# Substitutions in a nanobody against a Rhodobacter phage tail assembly chaperone

The target was the phage tail assembly chaperone protein (E, or 41 or 14) from Rhodobacter.

Target sequence: MSRRGEGEAAFTFKGADYRLVIDFNALADFEDQIGENAFARLDRSLDVPLTAVEQRAFLWAALRDQHPQIDLRAAGKMVKAGRLAFRAALASFLAEPETGEEEEEEEGAGESGGGK

Starting nanobody, numbered sequentially along the chain: QVQLVESGGGLVQAGGSLRLSCAASGFTVIKYLMHWYRQAPGKEREWVAAISRYEDDTHYADSVKGRFTISRDNAKNTVYLQMNSLKPEDTAVYYCNVYRRRGPIDLESYWGQGTQVTVSS

Backbone model:
Amino acid sequence: MSRRGEGEAAFTFKGADYRLVIDFNALADFEDQIGENAFARLDRSLDVPLTAVEQRAFLWAALRDQHPQIDLRAAGKMVKAGRLAFRAALASFLAEPETGEEEEEEEGAGESGGGK
Amino acid sequence: QVQLVESGGGLVQAGGSLRLSCAASGFTVIKYLMHWYRQAPGKEREWVAAISRYEDDTHYADSVKGRFTISRDNAKNTVYLQMNSLKPEDTAVYYCNVYRRRGPIDLESYWGQGTQVTVSS
């Protein structure tokens, strides 16, 4: 079943809306920038945090499907604003929410975190 | 409880074939992007192959493309790696891997214990 929204998320930067798309094309674009397989690099990122070059490359790659005019430097300016949306897109690319997991986590993450 | 159990490794001569299995429990494999990785002694773990959620889109590292095939049997909740035309450089411990969501942006990574593949010249 083709799932609209799989690997997708959105964020706002300077009043404009941007849509991220993580798919195998986005991973290939990232790999072209860093010279390493994307899954291998992400797995290693817990031990060796992504560099600034890598973070903007990932965000840039995720922007290309919907915003092909944005270049690497422009994407770099958006990294902080887009990081949560990028993580959400990556999570929805990798896994479908479980029943209950979707309800619990989507609602709780936004609301319980806001109070602090 | 998420578990991944790899099997099917062994010793094989160059040019031979092996079929690895990754039996999963605690989740339904078709709902997740499933991966194979491998790690040779003294080297970093490297990604080998992936199979997409629900669809049969498969992806491979350049070093194994054309020789390895990832597949899935949903009735058995199992992922396979068919390895043909094996070379000594394929010698490694092979792991299956899955990321599960624990929130809209939170992921946890799960790994099996691995199965040893040794390819002799």
């Amino acid at each position: 079943m083709s799932r609209r929204g799989e690997g997708e998320a959105a964020f706002t930067f300077k009043g404009a809306d941007y849509r991220l798309v993580i798919d195998f094309n986005a991973l290939a674009d990232f790999e072209d920038q860093i010279g390493e397989n994307a899954f291998a690099r992400l797995d290693r990122s817990l031990d060796v945090p992504l560099t600034a070059v890598e973070q903007r490359a990932f965000l840039w790659a995720a922007l290309r499907d919907q915003h092909p005019q944005i270049d690497l430097r422009a994407a770099g300016k958006m990294v902080k604003a887009g990081r949560l949306a990028f993580r959400a897109a990556l999570a929805s690319f990798l896994a479908e929410p479980e029943t209950g997991e979707e309800e619990e986590e989507e609602e709780g993450a936004g609301e319980s975190g806001g109070g602090k | 409880q998420v578990q991944l159990v790899e099997s099917g490794g062994g010793l094989v001569q160059a040019g031979g074939s092996l079929r690895l299995s990754c039996a999963a429990s605690g989740f339904t494999v078709i709902k997740y992007l499933m991966h194979w990785y491998r790690q040779a002694p003294g080297k970093e773990r490297e990604w080998v192959a992936a199979i997409s959620r629900y669809e049969d889109d498969t992806h491979y590292a350049d070093s194994v493309k054309g020789r390895f095939t990832i597949s899935r049997d949903n009735a058995k909740n199992t992922v396979y790696l068919q390895m043909n035309s094996l070379k000594p450089e394929d010698t490694a411990v092979y792991y299956c891997n899955v990321y599960r969501r624990r929130g809209p942006i939170d992921l946890e990574s799960y790994w099996g214990q691995g199965t040893q593949v040794t390819v002799s010249s």

All structures and effects on binding were predicted by computation, and none was measured experimentally.

## F to Y at position 27, H to F at position 59, R to N at position 101

This mutant was predicted to weaken binding greatly, so the starting nanobody remained the current lead. Binder H59 in CDR2 had rested against target F24, and binder R101 in CDR3 against target A91, S92, A95 and P97, while binder F27 had no steady contact. The mutant could not be placed reliably on the target, and no single substitution could be blamed.

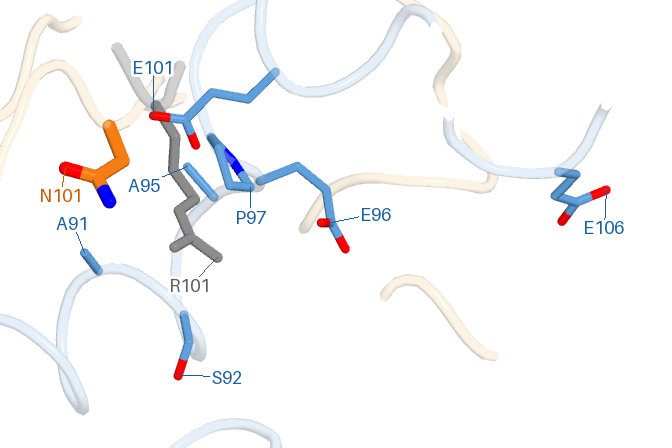
R to N at position 101 (old side chain gray, new orange), with target residues including A91, S92, A95 and P97 in blue. The close-ups each come from a single predicted structure, whose polar contacts are dashed; the text follows the consensus of the predictions, so the two can differ.

## P to E at position 104

The substitution was expected to help, and the mutant became the current lead. The CDR3 proline had only grazed target A88 and A91. Glutamate kept those light contacts and also brushed target R4 and R87. An acid near two arginines may have offered some attraction, although no salt bridge appeared.

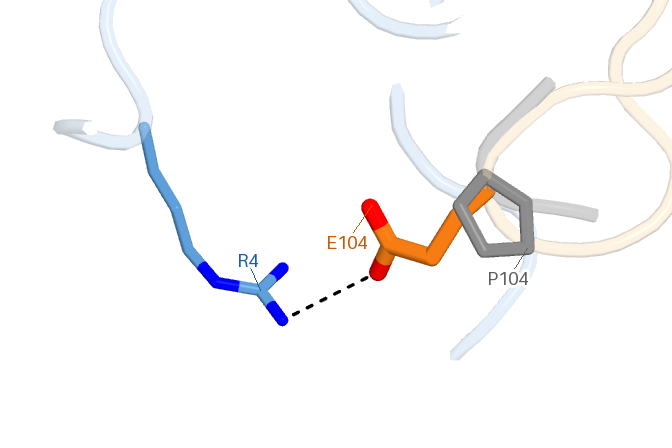
P to E at position 104 with target R4, the old binder overlaid on the new pose.

## S to E at position 52, R to K at position 101, I to T at position 105

Together these substitutions were predicted to strengthen binding greatly, and all three were carried forward. Binder E52 reached target F24, where serine had made no steady contact. Binder K101 kept arginine's contacts with target A91 and A95, gave up S92 and P97, and formed a salt bridge with target E96. Binder T105 lay against target R87 and A88, as isoleucine had.

The pose shifted, giving binder R53 a hydrogen bond to the target E96 backbone but costing binder K31 and L33 their backbone hydrogen bonds. The new charge pair plausibly contributed, though its effect was not isolated.

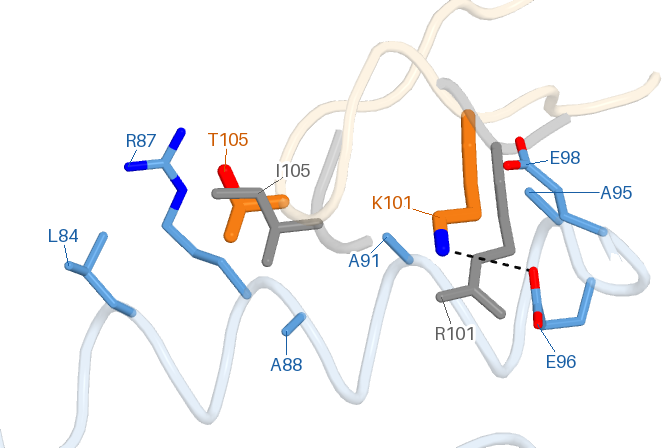
R to K at position 101 and I to T at position 105, with target R87, A88, A91, A95 and E96.

## Y to F at position 99

By the model, this mutant was much less likely to bind than the current lead. Both rings touched target L94, and phenylalanine added target L42 and D43. However, the nanobody moved, breaking the bonds from its R53 and K101 to target E96 and separating its Y37 from target D43. Those losses apparently outweighed the gains, which included new hydrogen bonds to target D43.

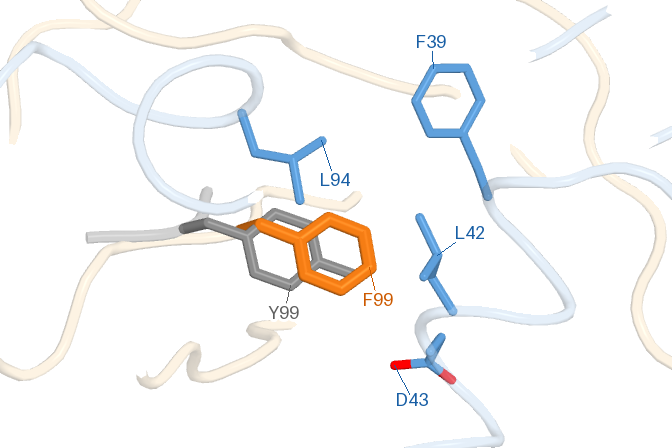
Y to F at position 99, with target F39, L42, D43 and L94.

## Y to F at position 99, L to I at position 107

This pair was expected to hurt badly and was dropped. Binder F99 again reached target L42 and D43, while binder I107 added target L46 to leucine's contacts with A91 and L94. The shifted pose restored the backbone bonds of binder K31 and L33 but broke the salt bridge from binder R45 to target D43. Both F99 mutants lost the same contacts through binder Y37 and R53, suggesting that tyrosine helped seat the nanobody.

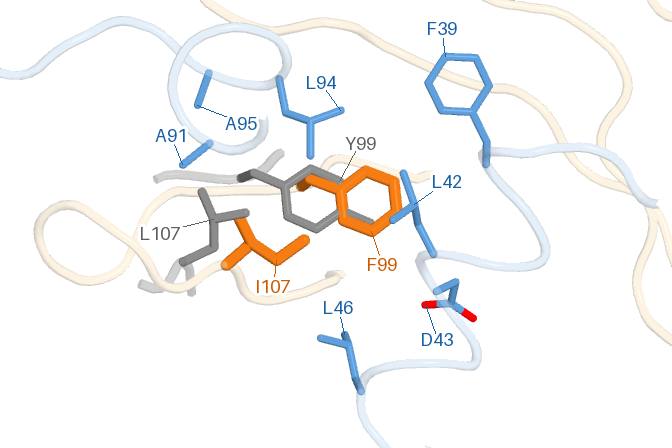
Y to F at position 99 and L to I at position 107, with target L42, D43, L46, A91 and L94.

## L to K at position 107

Lysine was predicted to weaken binding sharply, and the current lead stood. Binder L107 had nestled against A91 and L94 on a target helix, and the mutant yielded no trustworthy pose. Burying a charge against this nonpolar patch was probably costly.

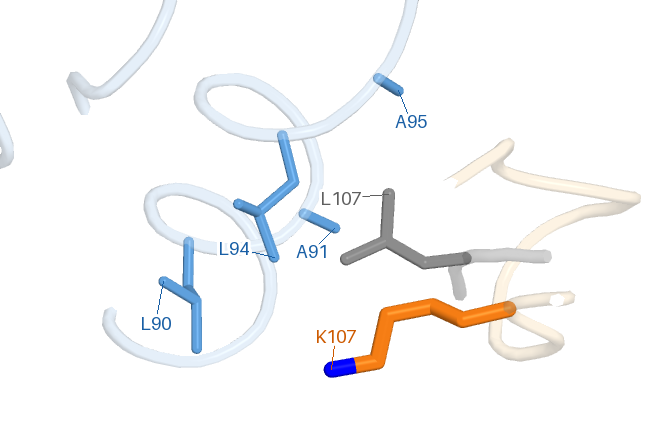
L to K at position 107, with target L90, A91, L94 and A95.

## R to K at position 53, E to D at position 104

The model made this mutant far less likely to bind, and it was set aside. Binder K53 kept the salt bridge to target E6 and the bonds to the target S92 and F93 backbones, but lost arginine's contacts with target E96. Binder K101 also lost its salt bridge to that residue as the pose changed. Binder D104, like glutamate, only skimmed target A88 and A91. Arginine's broad guanidinium group may have linked more partners than lysine could, although the two substitutions were not separated.

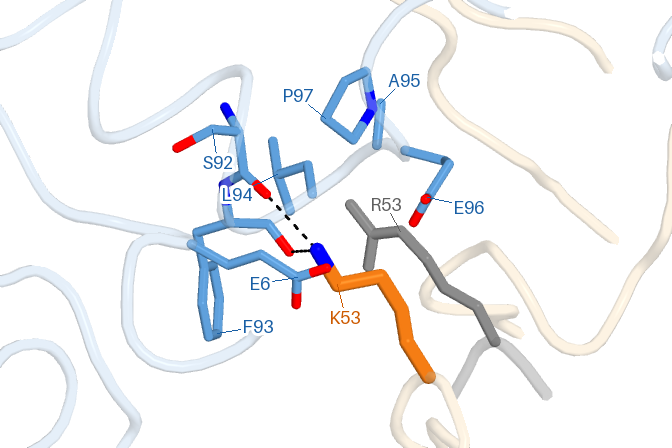
R to K at position 53, with target E6, S92, F93 and E96.

## L to V at position 107

Valine was predicted to strengthen binding and entered the current lead. It kept leucine's contacts with target A91 and L94 and added A95, although binder Y37 lost its hydrogen bond to the target F39 backbone. A compact hydrophobic side chain seemed to fit this alanine-rich helical face better than the longer leucine or charged lysine.

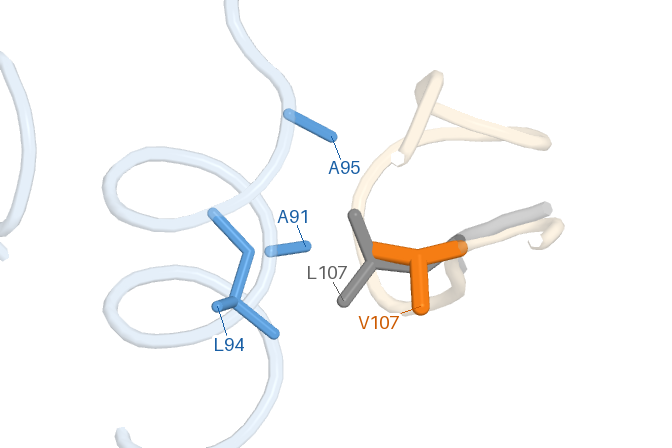
L to V at position 107, with target A91, L94 and A95.

## Y to I at position 32, Y to F at position 54

These substitutions were expected to hurt, and neither was kept. Binder position 32 traded target P97 for E96 as the pose shifted. Binder Y54 had lain along target E98, T99 and G100, hydrogen bonding to that loop's backbone, whereas phenylalanine merely grazed target R3. The missing hydroxyl was a plausible cause, but isoleucine may have contributed too.

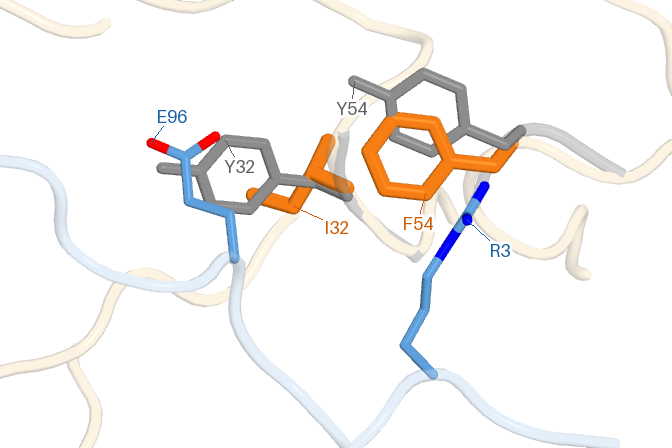
Y to F at position 54 and Y to I at position 32, with target R3 and E96 and the old binder overlaid on the new pose.

## D to G at position 106

Predicted binding was essentially unchanged, and the current lead kept its aspartate. Binder D106 had formed a salt bridge with target R87, while glycine only brushed target A91 in a shifted pose. The bridge may have been worth little, as is common when water competes for both charges.

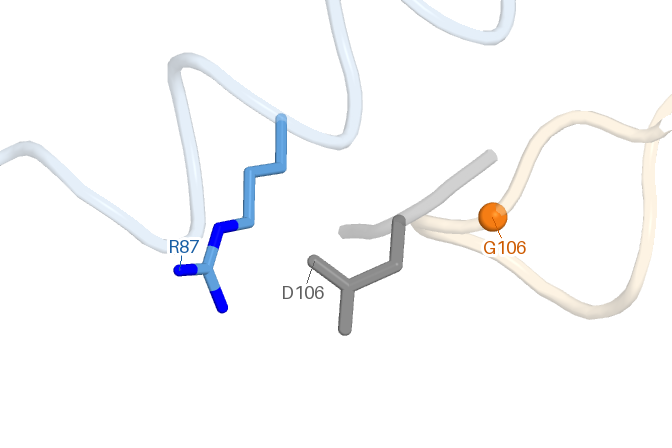
D to G at position 106, with target R87.

## K to R at position 31, G to S at position 103

This mutant was more likely to bind, by the model, and became the current lead. In an adjusted pose, binder R31 retained lysine's backbone pairing with target E98, added another hydrogen bond to that backbone, and settled against target P97 and E98. Binder position 103 had no steady contact before or after. The contacts pointed toward arginine, but serine could have influenced the shape of CDR3.

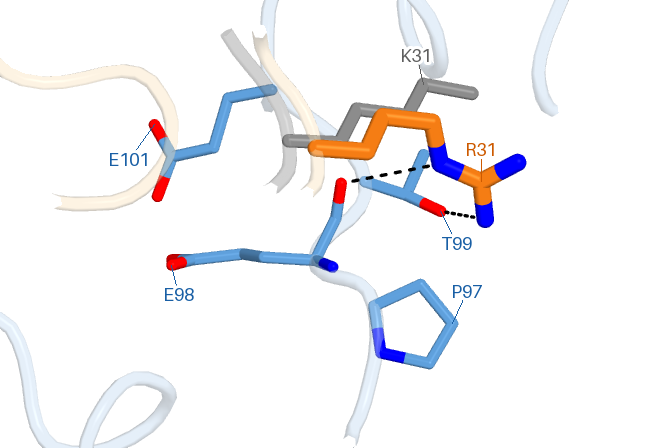
K to R at position 31, with target P97, E98, T99 and E101.

## R to F at position 31, Y to H at position 99

A large weakening of binding was predicted, and the pair was discarded. Binder R31 had held target P97 and E98, and binder Y99 had covered target L94 and A95. No dependable pose emerged. Phenylalanine may have suited the acidic loop poorly, or the smaller, more polar histidine may have failed to replace tyrosine's packing.

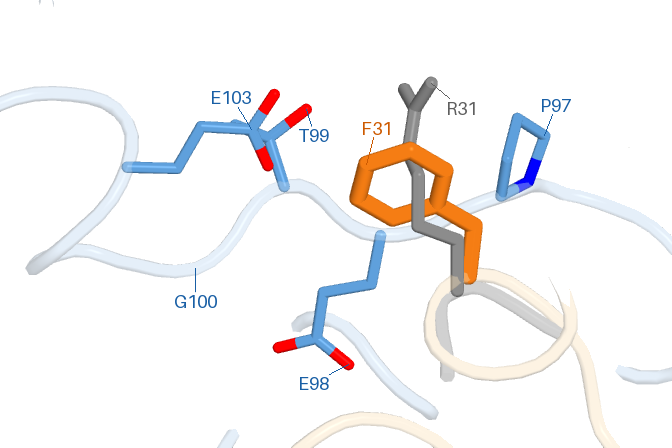
R to F at position 31, with target P97, E98, T99 and G100 and the mutant overlaid on the earlier pose.

## K to W at position 101

Tryptophan was expected to hurt greatly, so lysine stayed. The ring lay against target A91, S92 and P97 but could not replace the salt bridge to target E96. The pose also moved, pulling binder R31 and Y32 off target P97. The starting arginine had made similar contacts without that bridge, so lysine's geometry may have mattered along with its charge.

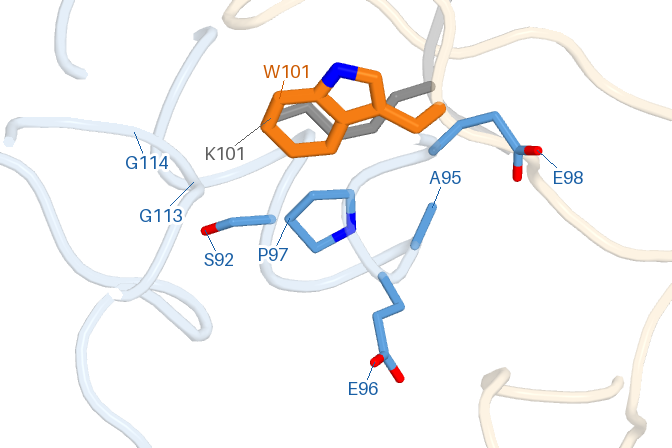
K to W at position 101, with target S92, A95, E96 and P97 and the old binder overlaid on the new pose.

## R to Y at position 53, Y to R at position 54, R to F at position 100

By the model, this mutant was much less likely to bind, and it went no further. Binder Y53 lost arginine's hydrogen bonds to the target F93 and E96 backbones. Binder R54 formed a salt bridge with target E6 in place of tyrosine's contact with target G100, while binder position 100 still scarcely reached target A95. Moving the positive charge one place along CDR2 apparently did not replace its specific bonds.

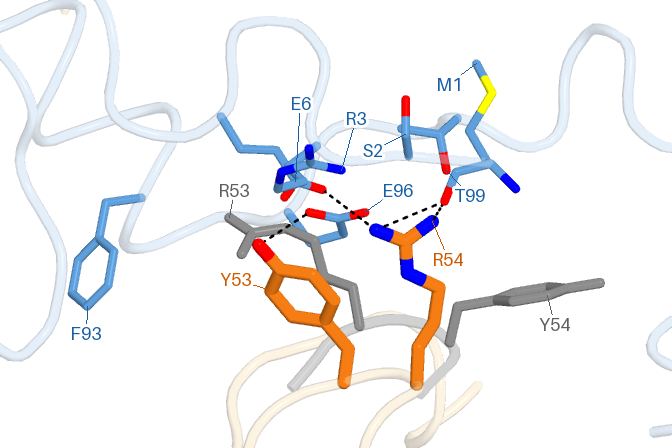
R to Y at position 53 and Y to R at position 54, with target R3, E6, F93 and E96.

## E to P at position 52

Proline was predicted to weaken binding and was not adopted. It touched target F24 as glutamate had, so that contact did not explain the result. Its rigid backbone may have reshaped CDR2: the pose shifted, binder R31 left target P97, and binder K101 lost packing against target E96.

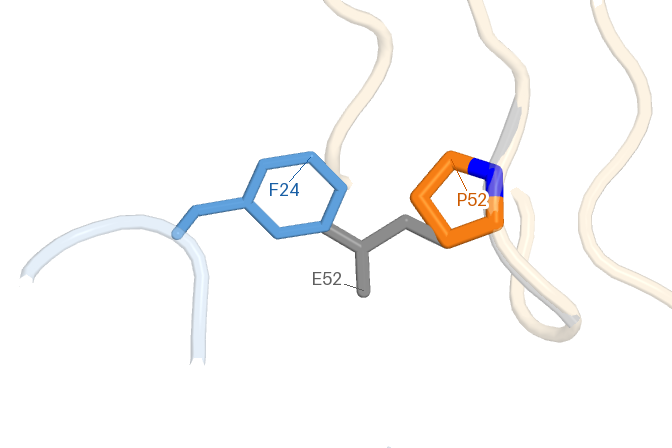
E to P at position 52 with target F24, the old binder overlaid on the new pose.

## E to Y at position 52, Y to L at position 54, Y to L at position 99

This combination was expected to hurt severely, leaving the current lead in place. Binder E52 had contacted target F24, binder Y54 target G100, and binder Y99 target L94 and A95. Without a reliable pose the cause remained unclear, although the result agreed with the earlier mutants that replaced binder Y99.

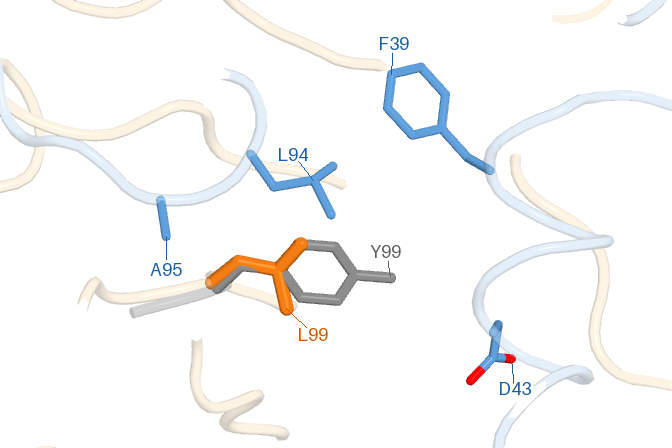
Y to L at position 99, with target F39, D43, L94 and A95 and the mutant overlaid on the earlier pose.

## Y to W at position 32, V to W at position 107

The two tryptophans made binding less likely in the model and were dropped. Binder W32 contacted target E96 instead of P97. Binder W107 kept target A91 and gained L90 and L94, but lost valine's contact with A95. The extra bulk may have displaced the nanobody, whose R31 and R53 each lost a hydrogen bond to the target loop, although R53 gained a salt bridge to target E6.

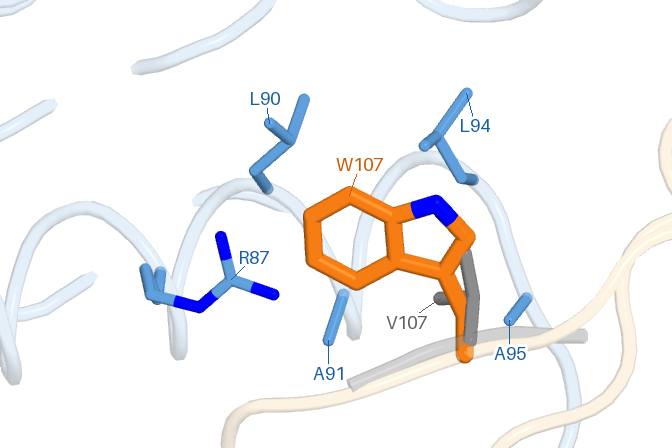
V to W at position 107, with target L90, A91, L94 and A95 and the old binder overlaid on the new pose.

## E to D at position 52, R to T at position 53

Weaker binding was predicted, and the current lead was retained. In the altered pose, binder D52 formed a salt bridge with target R4 instead of touching target F24. Binder T53 contacted target R4 and hydrogen bonded to target E98, but lacked arginine's bonds to the target F93 and E96 backbones. The shorter side chains found new partners that seemingly did not compensate.

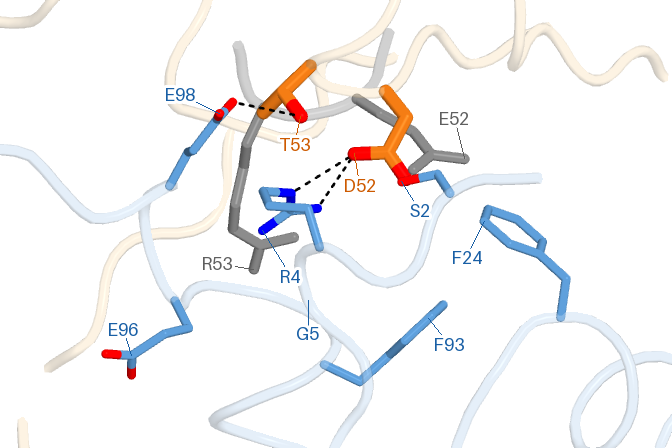
R to T at position 53 and E to D at position 52, with target R4, F24, F93, E96 and E98.

## E to S at position 52, E to P at position 104, T to I at position 105

Restoring these three starting residues was expected to hurt, and the mutant was not kept. Binder S52 lost target F24, binder P104 no longer brushed target R87, and binder I105 kept its packing but lacked the backbone hydrogen bond to target R87. The shifted pose also drew binder Y99 and V107 off target A95. This supported the earlier substitutions as a group.

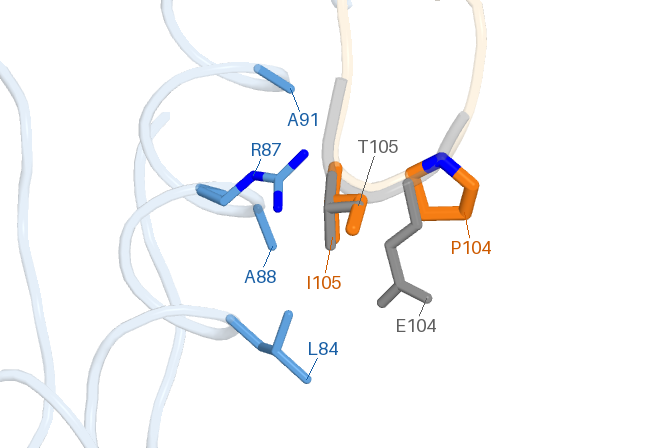
T to I at position 105 and E to P at position 104, with target L84, R87, A88 and A91.

## The final design

The best design was the lead established by K to R at position 31 and G to S at position 103. It also carried E52, K101, E104, T105 and V107, and was predicted to bind far more strongly than the starting nanobody, with a confidently modelled interface.

Final sequence: QVQLVESGGGLVQAGGSLRLSCAASGFTVIRYLMHWYRQAPGKEREWVAAIERYEDDTHYADSVKGRFTISRDNAKNTVYLQMNSLKPEDTAVYYCNVYRKRSETDVESYWGQGTQVTVSS

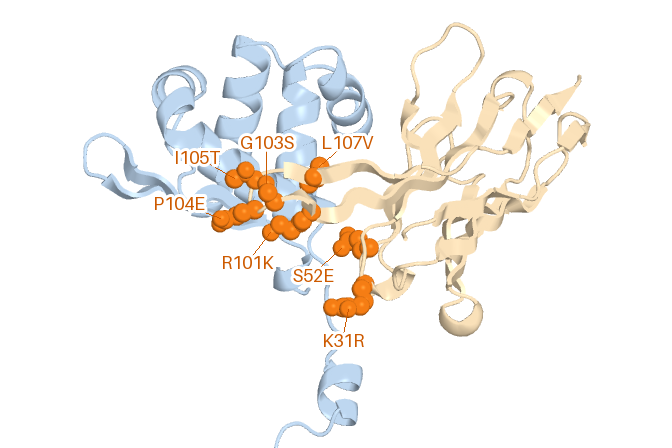
The final complex, with the target pale blue, the binder pale orange and side chains that differ from the start as orange spheres.

## What the predictions favored

The predictions favored a polar grip on the target loop from E96 to G100. Binder R31 and R53 hydrogen bonded to its backbone, binder K101 paired with target E96, and tyrosines at binder positions 32 and 54 lay alongside.

On the preceding target helix, they favored tyrosine at binder position 99 and a compact hydrophobic valine at 107, with binder E104 and T105 near target R87. The salt bridge from binder D106 appeared dispensable. Binder E52 and H59 covered target F24. Binder L33, H35, Y37 and W47 surrounded target F39, and binder E44 and R45 paired with target R44 and D43, though these six binder positions were never varied.

The substitutions to avoid, by the model, were replacements of binder Y99 or R53 (the latter tested only in combinations), lysine at 107, tryptophan at 101 and proline at 52. Added bulk and new contacts seldom helped when they came at the expense of the hold on the target loop.